The target is a LexA DNA binding domain-containing protein from Natronincola.

Target sequence: MGNGKLSILRAIEKYIRENGFNPTVGEVCRSLSIYSPNKVHSYLNQLEVLGIIEKQEIFQRGAMKITDKGREVIRAYEIIG

Starting antibody Fv, with the heavy chain (HC) and light chain (LC) each numbered sequentially: VH: QVQLQQSGADLVRPGASVKLSCTASGFDITEDSIHWVKQRPEQGLEWIGRIDPDNGDTKYAPKFQDKATLTADTSSNTAYLQLSSLTSEDTAVYYCGRDGDEASWGQGTTLTVSS VL: DIVMTQSQKLMSTSVGDRVSITCKASQIVENFVAWYQQKPGQSPKPLIYLASRRQTGVPDRFTGSGSGTDFTLTINNVQSDDLADYFCLQDYSSTSTFGAGTKLELK

In silico complex, binder last:
Amino acid sequence: MGNGKLSILRAIEKYIRENGFNPTVGEVCRSLSIYSPNKVHSYLNQLEVLGIIEKQEIFQRGAMKITDKGREVIRAYEIIG
Amino acid sequence: QVQLQQSGADLVRPGASVKLSCTASGFDITEDSIHWVKQRPEQGLEWIGRIDPDNGDTKYAPKFQDKATLTADTSSNTAYLQLSSLTSEDTAVYYCGRDGDEASWGQGTTLTVSS
Amino acid sequence: DIVMTQSQKLMSTSVGDRVSITCKASQIVENFVAWYQQKPGQSPKPLIYLASRRQTGVPDRFTGSGSGTDFTLTINNVQSDDLADYFCLQDYSSTSTFGAGTKLELK
């Protein structure tokens, strides 16, 4: 059972680490084999509300950043898990 | 068999509110987003919004932001569309659906708003 | 909101023909476009998702193509049963939008 929020957060972090820039929502979908972006949008909204990512809605889709709080969450779950 | 069963036709007065239901069988509604679509007589399809029943997240088209409220009850596997301050413009068939590789749409609920 | 434009409102064709229905997005939507068929008095029937993948049970004569902003639904060997309205939908952005529809009728 995957945590949808954690899976998306880890996919974004991995993409940035491997590519040096933020993924689009479509790229997140492909990395997780998700056929509809609606679930991704839902989880991204939740992560933003929690302060784990930041989105710049007025400039472009996929312009999101993992905050320092978000990086700490990823590290904590990797240690526990 | 994946199915979405919608509530029956309704006749309401202007100014009232109505709550339409959409019950899933053959899948758990938390697996996908549930979308709502409006179709006026002999008109095209208008996307109202979607709900993610897993976490309650909603998104609405701007036109419906102050008209529609989407909710879900995961224990009954049912999504709801509430329409407020009804006018004749709200007379339409309303569909619920899931998207993706197993897309499925309900049979539609006819709402008639009569003055 | 992303506008989906179906420039052909009405298309007349004959059984056995090949028909192409177009849809243009106002912004890049990658391949997150679906196609729906709607016959009179019926709910929309899903045909295509991810621009080119057929839903289960959809005949091979329905093919979808395109990416980015330009999308096409092609019906090969049109049958009388294909009389319907056809709608594209983008679900790339957080707000999905339908095209206005294309009505296919037989001559």

All structures and binding outcomes here are computed predictions, and none has been tested by experiment.

The first step makes two LC replacements, Y to N at position 92 and S to T at position 94. Both original residues hydrogen-bond to target H41 through backbone atoms, and LC S94 also rests against it. The pair is predicted to weaken binding greatly, and the starting sequence remains the working design. The variant has no reliable pose, so the effect cannot be traced to either residue.

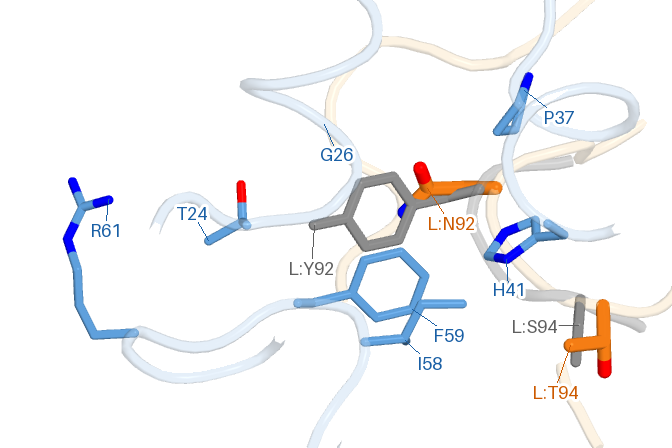
LC Y92N and S94T near target P37, H41 and F59, with old side chains in gray, new ones in orange and target residues in blue. Only one of the repeated predictions is pictured each time, with dashes for its possible hydrogen bonds; a bond that most other predictions lack is treated as absent in the text.

Step 2 changes D to G at HC position 54 and S to L at LC position 93. The aspartate hydrogen-bonds to target Y43, while the serine only grazes target H41. A large predicted loss follows, with no dependable model of the complex. Glycine cannot supply the side-chain bond and may loosen CDR-H2, although the bulkier leucine could also contribute.

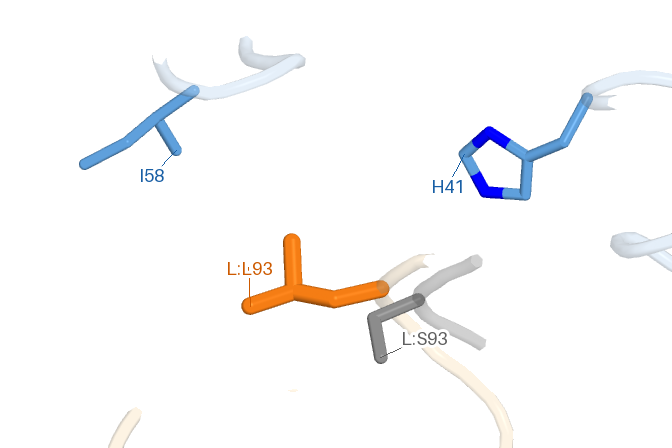
LC S93L beside target H41 and I58.

Step 3 replaces N with V at HC position 55, which bonds to target S42 and lies against Q46, and L with I at LC position 50, which contacts target Y35. This variant is predicted to bind better and becomes the working design. HC V55 gives up the bond and sits against target Y43 and Q46, while LC I50 stays on Y35. LC Y49 joins it there and HC D32 gains a backbone bond to target K39, though LC S94 loses its bond to H41. Nonpolar cover for the target's tyrosines may explain the gain.

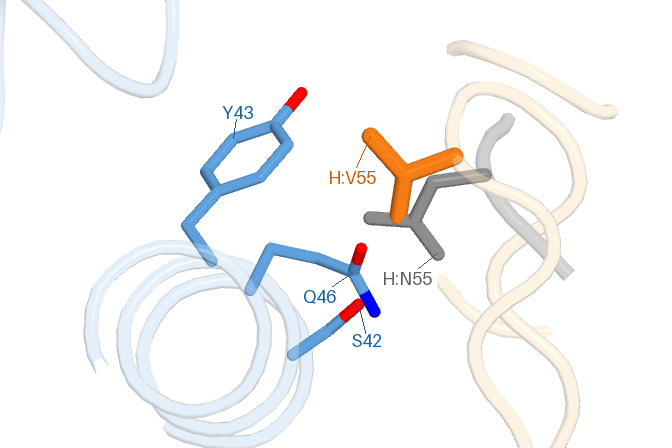
HC N55V with target S42, Y43 and Q46.

Step 4 tries V to L at HC position 55, next to target Y43 and Q46, with S to V at LC position 93, now against target F59. Predicted binding is essentially unchanged, and the working design stands. The leucine also reaches target S42, and the valine stays on F59. LC S94 recovers its bond to H41, but bonds to target N38, K39 and Y43 disappear, perhaps offsetting any benefit.

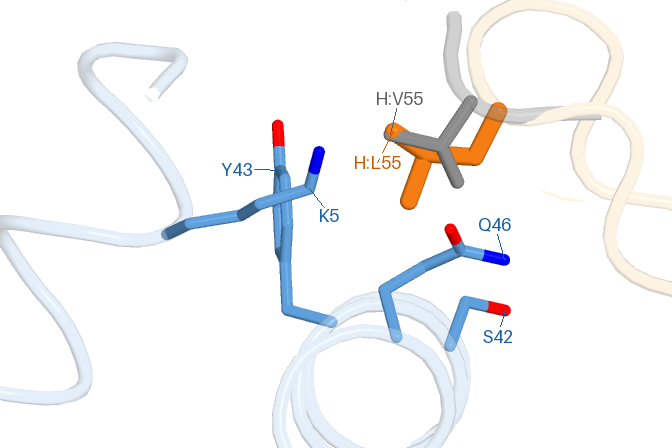
HC V55L with target K5, S42, Y43 and Q46.

Step 5 makes three LC replacements: F to N at position 32, I to L at position 50 and R to N at position 53. The phenylalanine lies on target G26, C29 and P37, the isoleucine meets Y35, and the arginine brushes Y35. The result is a large predicted loss, without a trustworthy pose. Leucine at 50 was compatible with the starting complex, so a likelier cause is the small, polar asparagine at 32 facing a largely nonpolar patch.

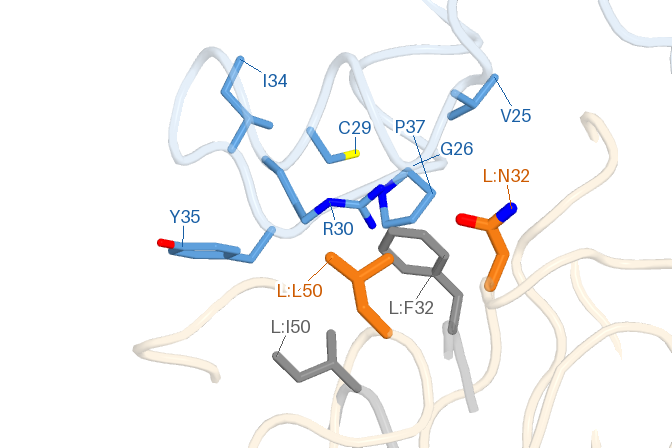
LC F32N and I50L near target G26, C29, Y35 and P37.

Step 6 combines G to N at HC position 100, marginally in contact with target S36, and Y to N at LC position 92. In the working design, this tyrosine has a backbone bond to target H41, leans on F59 and bonds to the F59 backbone. The variant is predicted to bind far worse and cannot be placed with confidence. Asparagine at 92 recurs from step 1, suggesting that the tyrosine matters, though it is again not changed alone.

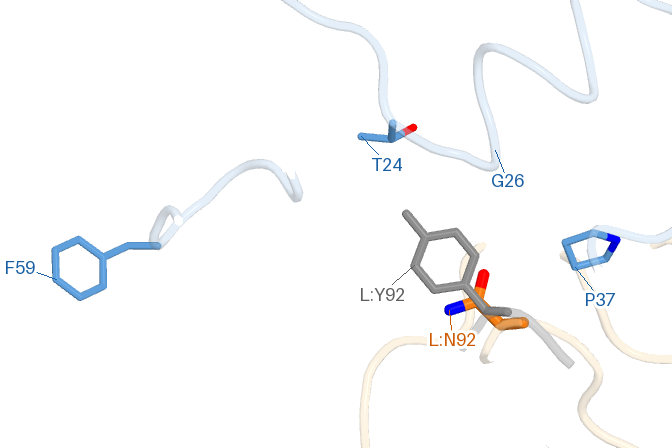
LC Y92N with target T24, G26, P37 and F59.

Step 7 changes I to M at HC position 34, which has no steady target contact, and D to E at HC position 54, which forms a salt bridge with target K39 and both bonds to and contacts Y43. The prediction hardly moves, so neither replacement is kept. The glutamate reproduces these interactions and the methionine stays out of contact, while HC D32 loses its bond to K39. Position 54 appears to accept either length of acidic side chain.

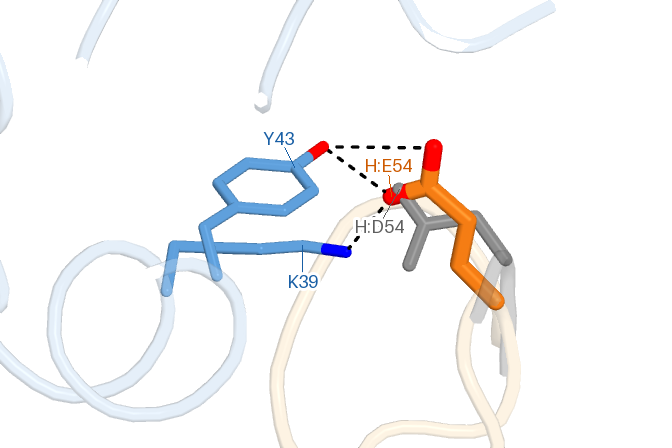
HC D54E with target K39 and Y43.

Step 8 brings S to D at HC position 33, Y to M at LC position 92 and S to L at LC position 96. Both serines skim target N38, the HC one also K39, and the tyrosine engages H41 and F59. Together they are predicted to weaken binding. HC D33 forms a salt bridge with K39, but the backbone bonds from HC T30 and D32 to that lysine vanish, as does the bond from HC H35 to N38. LC M92 keeps only the H41 bond, and LC L96 adds little. The new charge pair seems insufficient to offset these losses.

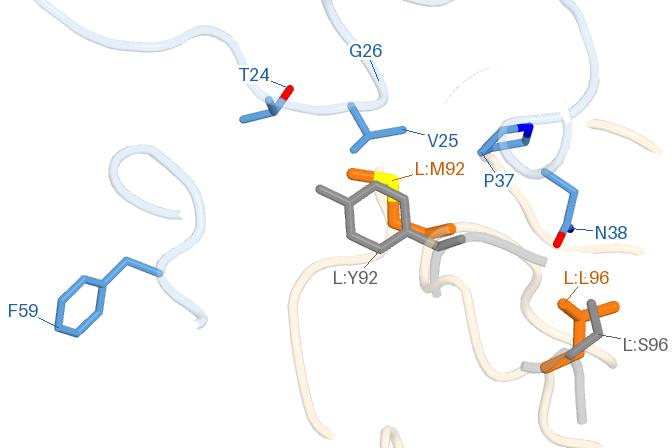
LC Y92M and S96L near target P37, N38 and F59.

Step 9 alters the LC with E to S at position 30, R to N at position 53 and S to K at position 94. The glutamate bonds to target T24 and pairs with R30, the arginine lightly meets Y35, and the serine adjoins H41. The variant is predicted to bind much worse, and its pose is uncertain. Removing the partner of target R30 is one plausible cause, and crowding H41 with lysine is another.

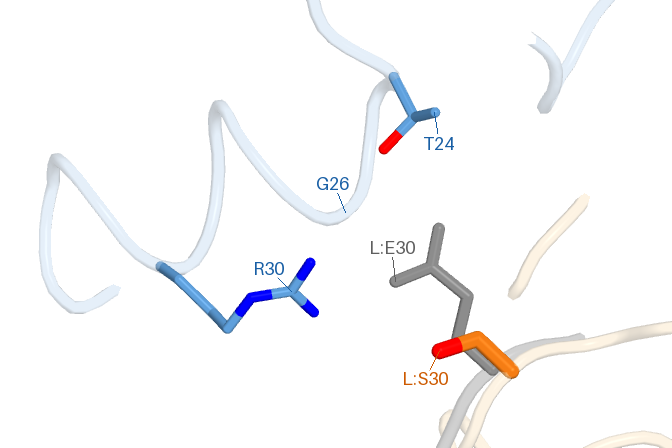
LC E30S laid onto the earlier design's pose, with target T24, G26 and R30.

Step 10 pairs R to K at HC position 50 with Y to G at LC position 92. The arginine bonds to and lies along target N38, and the tyrosine serves H41 and F59. The predicted loss is large, and no reliable complex emerges. Lysine keeps the charge but lacks arginine's flat hydrogen-bonding group, while glycine removes the ring entirely, so either could be responsible.

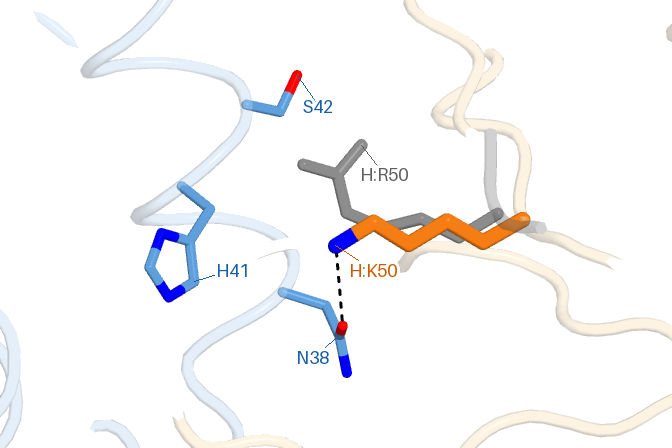
HC R50K with target N38, H41 and S42.

Step 11 introduces D to G at HC position 54, the partner of target K39 and Y43, and F to R at LC position 32, which covers target G26, C29 and P37. These are predicted to weaken binding sharply, leaving the pose unresolved. An acid is removed beside a lysine, and a positive charge enters a nonpolar patch near target R30, both plausibly unfavorable.

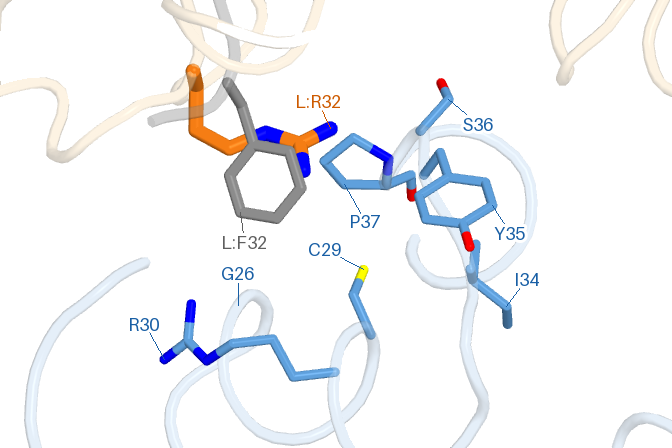
LC F32R laid onto the earlier design's pose, with target G26, C29, R30 and P37.

Step 12 exchanges acids in the LC: E to D at position 30, which engages target T24 and R30, and D to E at position 91, at the fringe of target S36, P37 and N38. The outcome is a predicted gain, and both enter the working design. LC D30 keeps the salt bridge but drops the T24 bond, LC E91 remains peripheral, and HC H35 loses its bond to N38. These contacts do not explain the improvement.

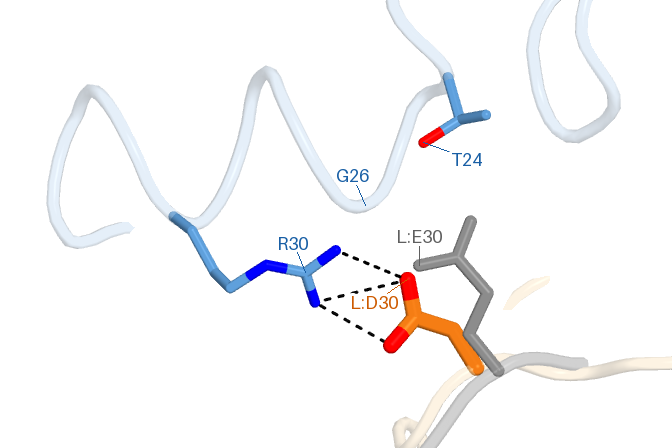
LC E30D with target T24, G26 and R30.

Step 13 makes S to T at HC position 33, D to R at HC position 101 and S to P at LC position 96. The HC serine grazes target N38 and K39, the aspartate rests on Y35, and the LC serine just reaches N38. The combination is predicted to strengthen binding and is carried forward. HC T33 bonds to target S36 and fits against N38 and K39, while HC R101 stays on Y35. LC P96 and HC H35 close in on N38, which loses its bond from HC D99, and bonds to target S42 change partners. A snugger fit around N38 may underlie the shared gain.

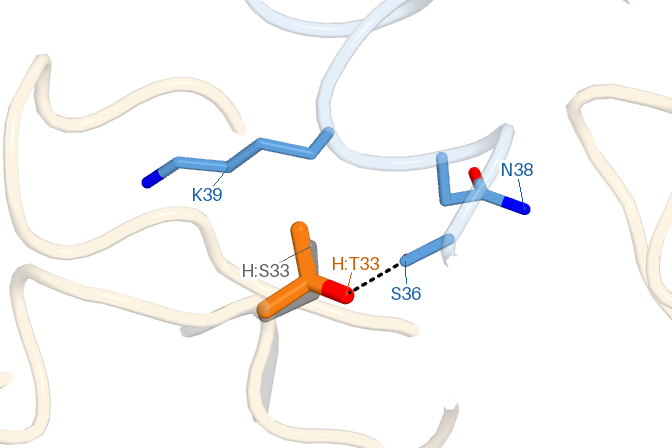
HC S33T with target S36, N38 and K39.

Step 14 tests T to I at HC position 33, G to V at HC position 100 and N to D at LC position 31. The threonine engages target S36, N38 and K39, while the glycine and asparagine are marginal to target Y35 and R30, respectively. The variant is predicted to bind worse. Isoleucine still meets N38 and K39 but cannot bond to S36, and the other new residues make no steady contact. Although HC D99 regains N38, HC R50 loses its bond there and the backbone bonds to K39 disappear. The threonine hydroxyl may help hold this network together.

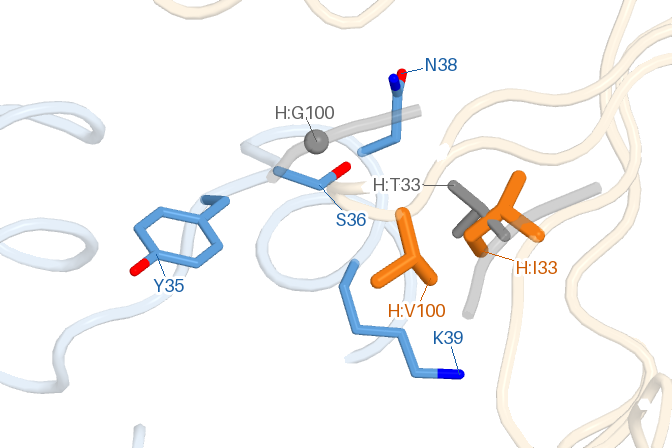
HC T33I and G100V with target Y35, S36, N38 and K39.

Step 15 changes T to N at HC position 33, beside target S36, N38 and K39, and F to L at LC position 32, over target G26, C29 and P37. A large predicted loss results. The asparagine bonds to the N38 backbone instead of S36 and still touches K39, while the leucine keeps the phenylalanine's partners and adds V25. Elsewhere, HC R101 leaves Y35 and HC D32 loses its K39 bond, but LC D30 gains one to T24. A poorer shape match is possible, though the contacts hardly account for the size of the loss.

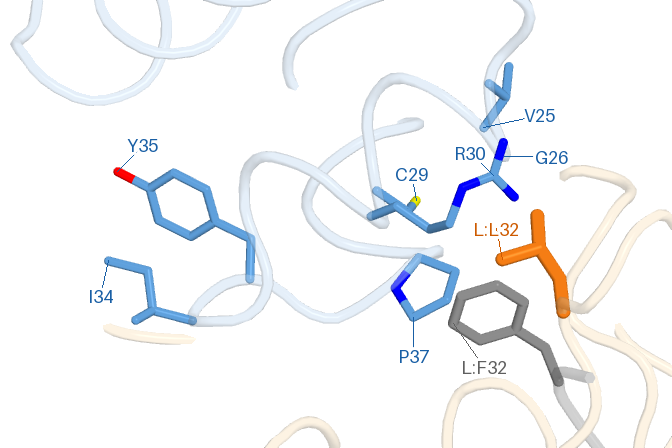
LC F32L with target V25, G26, C29 and P37.

Step 16 joins D to S at HC position 57 with Y to W at LC position 92. The aspartate contacts target S42 and N45 and bonds to N45 and Q46. The tyrosine now touches target V25 as well as F59 and H41. Binding is predicted to be much weaker. Serine retains S42 and the N45 bond but misses Q46, and tryptophan keeps only the backbone bond to H41. HC T33 and R50 also lose their bonds to target S36 and N38. A larger ring without a hydroxyl appears a poor substitute, though the serine may share the blame.

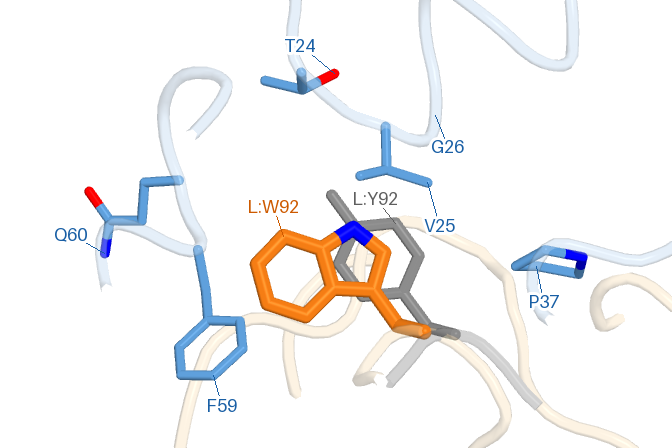
LC Y92W with target V25, F59 and Q60.

Step 17 uses D to S at HC position 57, facing target S42, N45 and Q46, with R to Y at LC position 53, which now hydrogen-bonds to target Y35. The predicted loss is large, and the model settles on no credible pose. The serine is shared with step 16, which suggests a role for the aspartate, but losing the arginine could also matter.

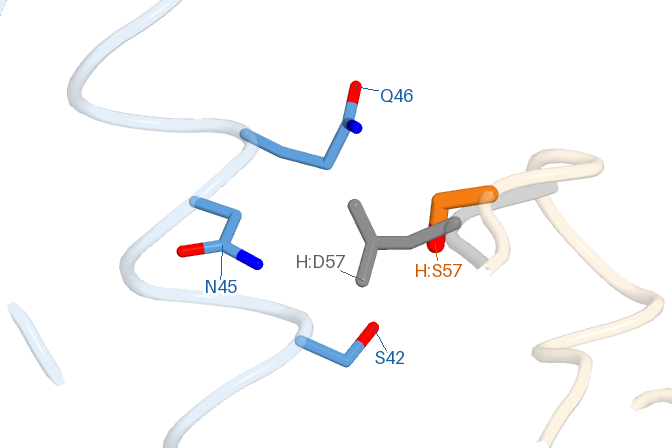
HC D57S laid onto the earlier design's pose, with target S42, N45 and Q46.

The best design comes from step 13 and carries HC S33T, N55V and D101R with LC E30D, L50I, D91E and S96P. It is predicted to bind far better than the start, with moderate confidence in the modelled interface.

Final sequence: VH: QVQLQQSGADLVRPGASVKLSCTASGFDITEDTIHWVKQRPEQGLEWIGRIDPDVGDTKYAPKFQDKATLTADTSSNTAYLQLSSLTSEDTAVYYCGRDGREASWGQGTTLTVSS VL: DIVMTQSQKLMSTSVGDRVSITCKASQIVDNFVAWYQQKPGQSPKPLIYIASRRQTGVPDRFTGSGSGTDFTLTINNVQSDDLADYFCLQEYSSTPTFGAGTKLELK

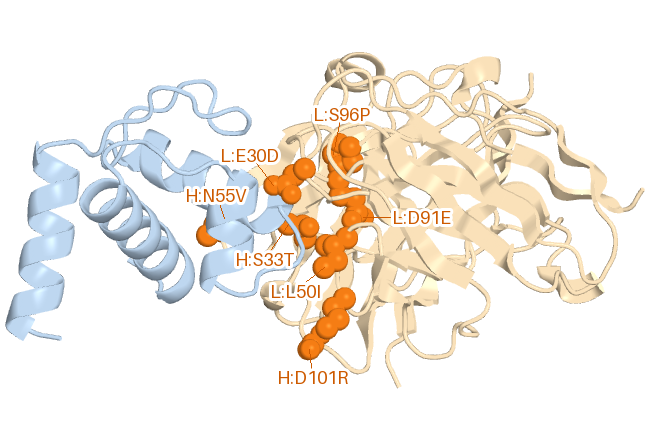
The final complex, with the target pale blue, the binder pale orange and side chains that differ from the start as orange spheres.

Along the target helix from N38 to Q46, the predictions favor a mostly polar binder surface. Target K39 takes acids at HC 52 and 54, the latter either D or E, plus backbone bonds from HC 30 and 32. Target S36 and N38 suit threonine at HC 33, arginine at HC 50 and proline at LC 96. Aspartate at HC 57 reaches target N45 and Q46, while valine or leucine at HC 55 covers Y43.

Beyond this helix, the predictions favor phenylalanine at LC 32 over target G26, C29 and P37, tyrosine at LC 92 against V25 and F59, and an acid at LC 30 opposite R30. Target Y35 is surrounded by LC Y49, I50 and R53 and HC R101.

Predicted losses accompany every replacement tried at LC 32, 53, 92 and 94, removal of the acids at HC 54, HC 57 or LC 30, lysine at HC 50, and D, I or N at HC 33. Since every step changes several residues, these are patterns to avoid rather than isolated effects.